The surface that the binder covered was built mostly from loops, rich in aromatic and other nonpolar side chains. It belonged to the uncharacterized protein SJCHGC09766 of Schistosoma japonicum.

Target sequence: LDCRKLNEDCSKTVFSPCCDPLSCALSTAFNGKCKACLAGGYFCWRSDECCSGTCSWLKCTNPLTDIINKLTD

Starting design, a helical minibinder of 86 residues: SSEEKKRKLTPEEKAIVRERMRILREAHEGMKREVERNKGSKHAKEKMELLRELREVVKKEPETPLEEEEVMDRAISLVLRIFDLN

Backbone model:
């Protein structure tokens, strides 16, 4: 019943969820640490979990990758 | 605990799981279409094999936290494996 706090162990399942507005930054498929937002490359359910603000096909985008893509345009 | 994971999911938990299963199924279909559009790309065959396994996982309907954990662990493992092939 108790949600996980910042930097506590968490999962992306209904068991051991992070307290809002924290999101679980997975290090493995079944374990991670609660963070304020998820960096690029982390598994996400929703875009508001990502520091970039975008969750594309279950992965947070990386703002640096977006900048690089624009430079090579 | 182990016993907590064997109880039935609450209606609230079921709603969360149903939505997450929907998200997984949509992502599976999207990734499948992308790989099919690029059949000659690096690792396309390996990605399709992982996506076929993912399809079977997302068909499941877990009723307990233990079942949900098993389904999600497997699904997320497959997705992370696909990420590594890019």
């Amino acid at each position: 019943l108790d949600c996980r706090k910042l930097n506590e162990d968490c999962s992306k399942t209904v068991f051991s969820p992070c307290c809002d507005p924290l999101s679980c930054a997975l290090s493995t498929a079944f374990n991670g640490k609660c963070k304020a937002c998820l960096a690029g490359g982390y598994f996400c359910w929703r875009s508001d979990e990502c520091c970039s603000g975008t969750c594309s096909w279950l992965k947070c985008t990386n703002p640096l990758t977006d900048i690089i893509n624009k430079l090579t345009d | 605990s182990s016993e907590e994971k064997k109880r039935k999911l609450t209606p609230e938990e079921k709603a969360i799981v149903r939505e997450r299963m929907r998200i997984l199924r949509e992502a599976h279909e999207g990734m499948k279409r992308e790989v099919e559009r690029n059949k000659g790309s690096k690792h396309a065959k390996e990605k399709m094999e992982l996506l076929r396994e993912l399809r079977e996982v997302v068909k499941k309907e877990p009723e307990t936290p233990l079942e949900e954990e098993e389904v999600m662990d497997r699904a997320i493992s497959l997705v992370l494996r696909i990420f590594d092939l890019n």

All structures and binding effects described here were predicted by computation, and none was measured in an experiment.

At the start, the binder's helix 2 laid Arg20, Ile23 and Leu24 against target Trp45 and continued toward target Trp57 and Leu58. Helix 4 ran from Glu68, beside target Thr13 and Val14, to Phe83, beside target Leu58 and Lys59. Each mutant was made from the running best, initially the starting design, and compared with it.

Asparagine in place of Phe83, introduced into the running best, seemed inconsequential for predicted binding. The phenyl ring had rested on target Leu58 and Lys59. The smaller amide stayed against Lys59 and formed a hydrogen bond to the backbone of target Trp57, so a polar gain may have balanced a nonpolar loss. The mutation was not kept.

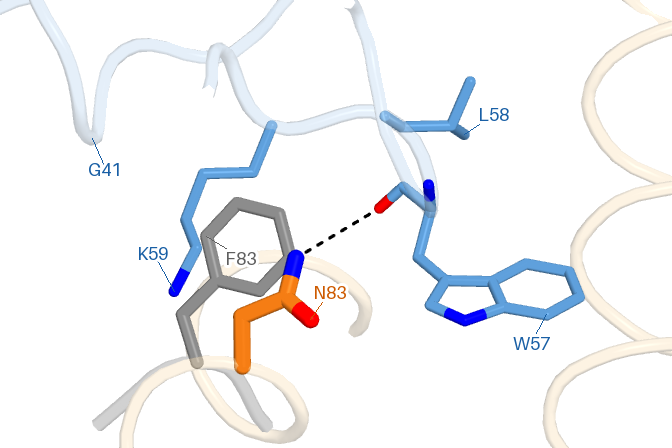
Asparagine (orange) in place of Phe83 (gray), with target Trp57, Leu58 and Lys59 in blue. Throughout, dashed lines are the polar contacts of just the one model drawn; the text goes by what most predictions agree on, which may be fewer bonds.

Scoring valine in place of Lys5, in helix 1, suggested no real change in predicted binding. The long lysine chain had leaned on target Phe15, whereas valine found no lasting contact. Binder Glu69 met Phe15 instead, which may have compensated.

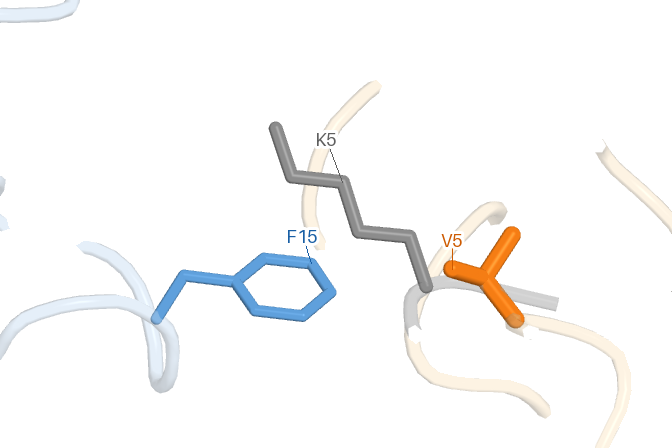
Valine in place of Lys5, shown with target Phe15.

For methionine in place of Ile76, the computed verdict was much worse binding. Isoleucine had reached from helix 4 to target Ala29 and Phe43, and methionine touched both as well as Leu26. However, binder Glu68 lost its packing and backbone hydrogen bond with target Val14. The longer side chain may have shifted the binder, buying a local contact at a cost elsewhere.

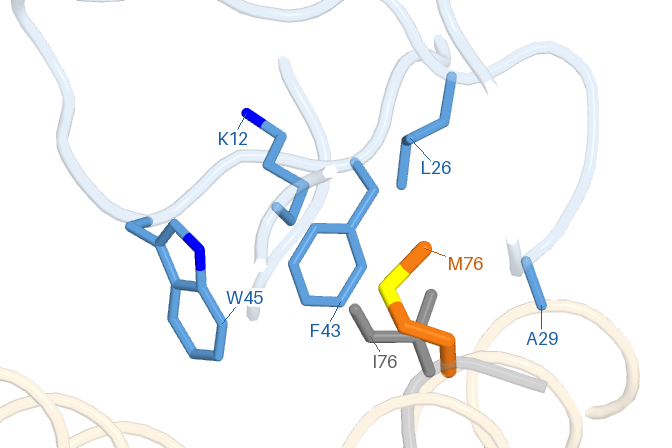
Methionine in place of Ile76, with target Leu26, Ala29 and Phe43.

With isoleucine in place of Glu68 and methionine in place of Ile76, modelled engagement of the target waned. Ile68 lay against target Val14 and Phe15, but its side chain could not form glutamate's hydrogen bond. Met76 met target Lys12 and Phe43. The loss was smaller than with methionine alone, so Ile68 may have helped in this setting, although it was never tried by itself.

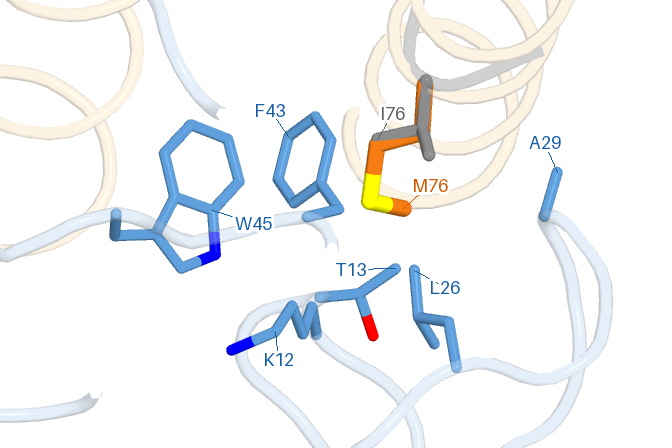
Methionine in place of Ile76 in the double mutant, with target Lys12, Ala29 and Phe43.

Phenylalanine in place of Arg20 appeared strongly unfavorable to predicted binding. This helix 2 arginine had done two jobs, lying against target Trp45 and donating a hydrogen bond to the backbone of target Lys12. The ring touched target Thr13 and Trp45 but offered no donor, and the bond from binder Glu68 to target Val14 also vanished. Losing these polar anchors probably outweighed the new packing.

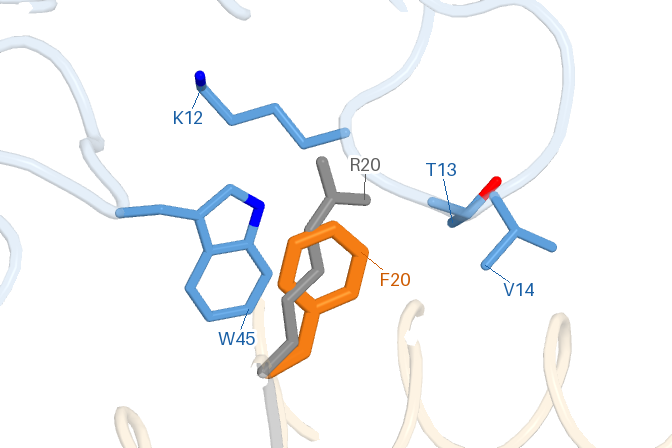
Phenylalanine in place of Arg20, with target Lys12, Thr13 and Trp45.

Evaluating tryptophan in place of Glu26 together with asparagine in place of Glu69 pointed to unchanged binding in the model. Neither glutamate had been much involved, though Glu69 had grazed target Thr13. Trp26, in helix 2, now reached target Trp57, and Asn69, in helix 4, reached target Phe15. The added contacts brought no evident benefit.

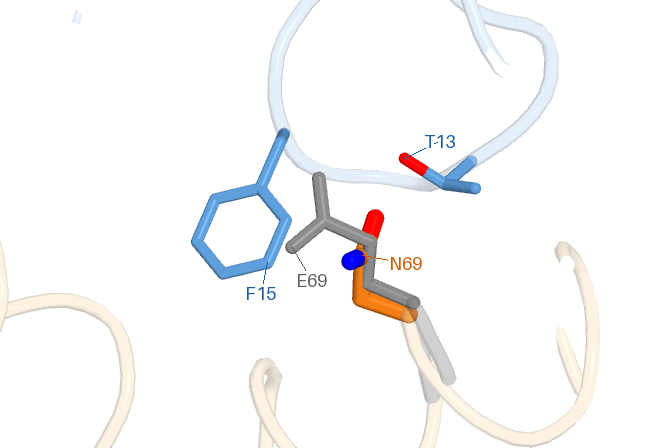
Asparagine in place of Glu69, with target Thr13 and Phe15.

The verdict on valine in place of Glu13 was that predicted binding held steady. Both side chains sat against target Val14 from helix 2, which suggested that this contact did not depend on a negative charge.

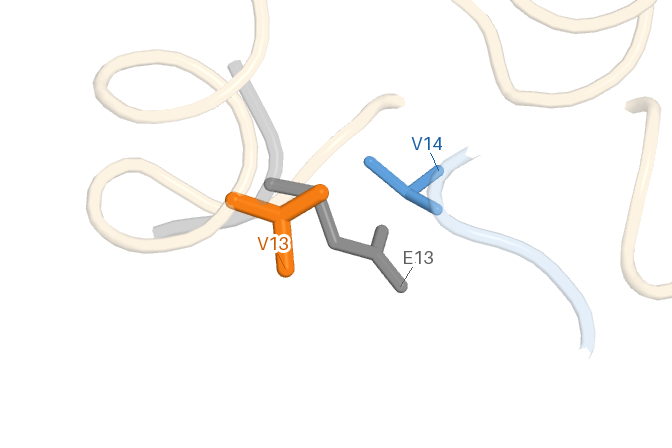
Valine in place of Glu13, with target Val14.

In the mutant with tryptophan in place of Arg20, computed engagement weakened. The indole spread across target Lys12, Thr13, Val14 and Trp45, but the hydrogen bond to the Lys12 backbone was gone. Tryptophan cost less than phenylalanine had, perhaps because it covered more surface and left the bond from binder Glu68 intact. Neither ring matched arginine.

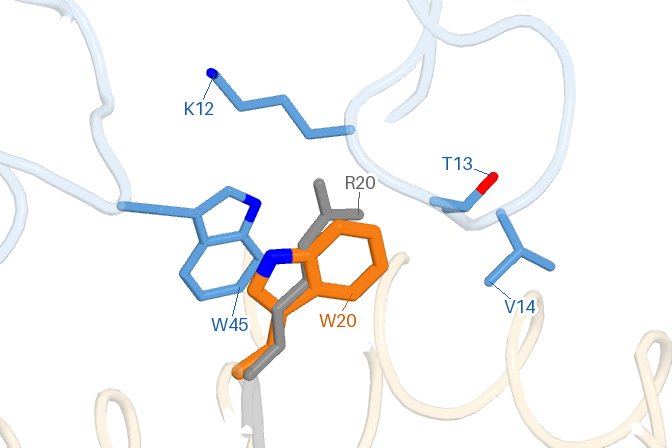
Tryptophan in place of Arg20, with target Lys12, Thr13, Val14 and Trp45.

Aspartate in place of Phe83 seemed to make little difference to predicted binding. It gave up the ring's contact with target Leu58 and formed a salt bridge with target Lys59. Exposed charge pairs often gain little, because both partners must shed water, and this one may only have repaid the lost packing.

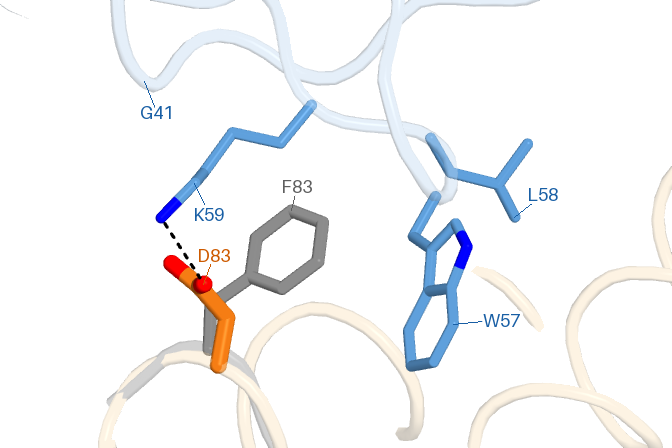
Aspartate in place of Phe83, with target Leu58 and Lys59.

Scoring histidine in place of Glu68 indicated slightly poorer predicted binding. Histidine preserved the contacts with target Thr13 and Val14, including the backbone hydrogen bond, and added target Phe15, while binder Lys5 left that ring. These contacts did not clearly explain the small decline. The starting design remained the running best.

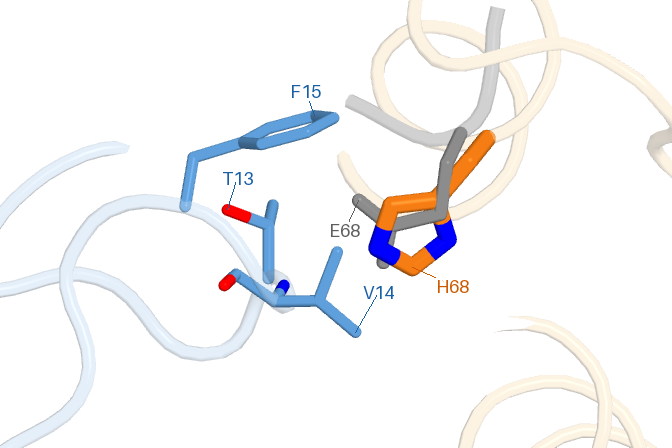
Histidine in place of Glu68, with target Thr13, Val14 and Phe15.

For valine in place of Ala27, the modelled verdict was slightly improved binding. Alanine had faced target Leu58 from helix 2, and valine kept the same partner. Its branched side chain plausibly filled the space beside the leucine more closely. This mutant became the running best.

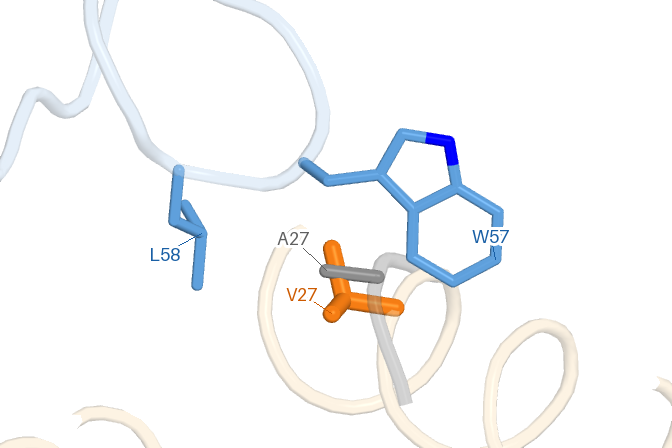
Valine in place of Ala27, with target Trp57 and Leu58.

With tryptophan in place of Glu4 and isoleucine in place of Pro65, predicted engagement persisted about unchanged. Trp4, in helix 1, lay on target Phe15 as the glutamate had, and Ile65, in helix 4, settled against the same ring, which proline had only brushed. Binder Lys5 lost Phe15, and binder Glu68 lost its hydrogen bond to target Val14. Gains and losses may have cancelled, and neither mutation was carried forward.

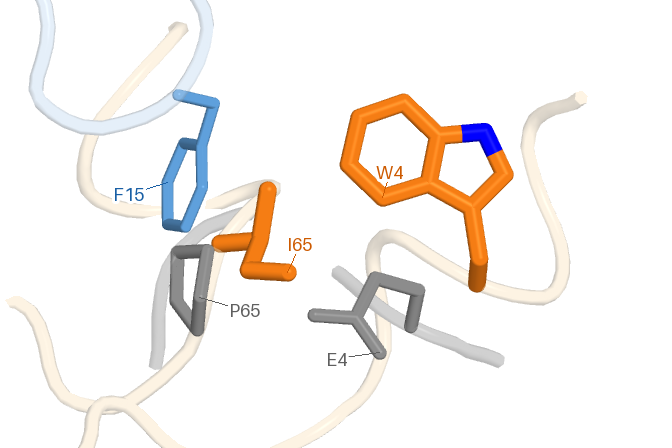
Tryptophan in place of Glu4 and isoleucine in place of Pro65, with target Phe15.

Tyrosine in place of Met72 and phenylalanine in place of Ile76, placed together in the running best, appeared favorable to predicted binding. Methionine had touched target Thr13 and Trp45, and tyrosine added Lys12 and Phe43. One helical turn along, Phe76 kept target Phe43 and exchanged Ala29 for Leu58. The rigid rings probably suited this aromatic patch, although neither was tried alone and the credit belonged to the pair. Both joined Val27 in the running best.

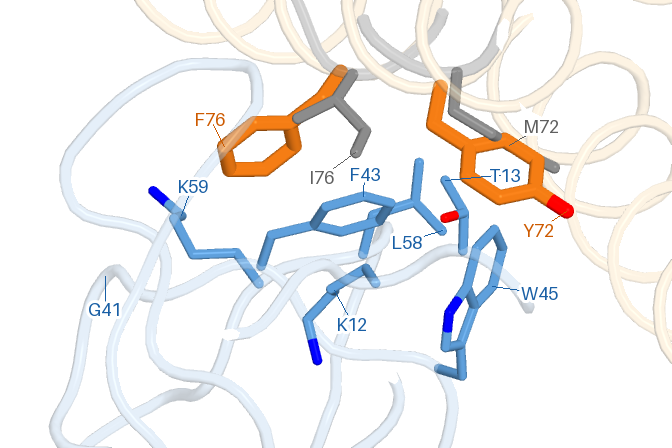
Tyrosine in place of Met72 and phenylalanine in place of Ile76, with the old binder overlaid on the new pose beside target Lys12, Phe43, Trp45 and Leu58.

Assessing methionine in place of Asp73 along with methionine in place of Val79 suggested poorer computed binding. On helix 4, position 73 moved from target Ala29 to Phe30, and position 79 from target Trp57 to Leu58. Binder Leu24 and Phe76 both lost Leu58, so the longer chains may have displaced useful packing. The pair was dropped, with its separate effects unresolved.

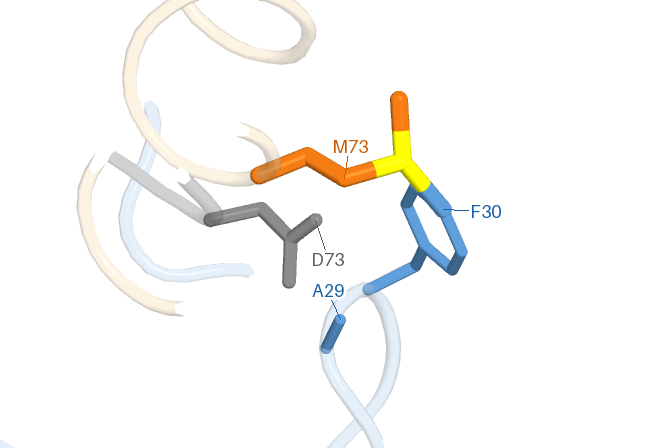
Methionine in place of Asp73, with target Ala29 and Phe30.

When asparagine in place of Phe83 was tried on the current running best, the verdict was improved predicted binding. Here the phenyl ring had rested on target Trp57, and asparagine formed a hydrogen bond to that residue's backbone. Binder Tyr72 also gained packing with target Ala29 and Phe30 and a hydrogen bond to the Ala29 backbone. The same mutation had been neutral in the starting design, so its value depended on context, perhaps on letting Tyr72 settle more fully. It was kept.

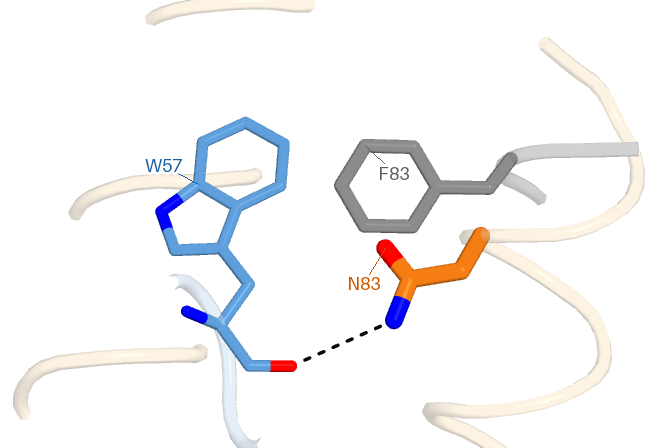
Asparagine in place of Phe83, with target Trp57.

That mutant was the best design overall, and its predicted binding was far better than that of the start. It carried valine in place of Ala27, tyrosine in place of Met72, phenylalanine in place of Ile76 and asparagine in place of Phe83.

Final sequence: SSEEKKRKLTPEEKAIVRERMRILREVHEGMKREVERNKGSKHAKEKMELLRELREVVKKEPETPLEEEEVYDRAFSLVLRINDLN

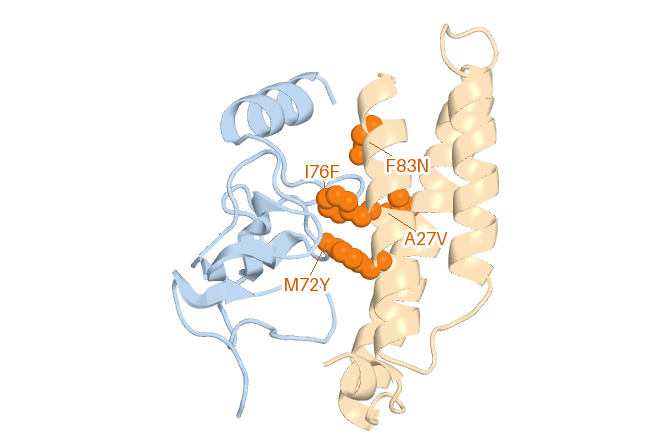
The whole final complex, with the target in pale blue, the binder in pale orange and the side chains that differ from the start as orange spheres.

Against this target, the predictions favored a nonpolar center supported by hydrogen bonds to the loop backbones. The center was best served by binder Tyr72 and Phe76 together against target Phe43, with a small branched residue at binder position 27 against target Leu58. Binder Ile23 and Leu24 also covered target Trp45, though they were never varied. The preferred polar anchors were binder Arg20 for target Lys12, binder Glu68 for target Val14 and, once the other retained mutations were present, binder Asn83 for target Trp57.

The predictions disfavored aromatic rings at binder position 20, methionine at 76, the methionine pair at 73 and 79 and, mildly, histidine at 68. The mutations tried at binder positions 4, 5, 13, 26, 65 and 69 changed little. Extra contacts alone were a poor guide to predicted binding, especially when they came at the expense of an existing hydrogen bond to the target's backbone.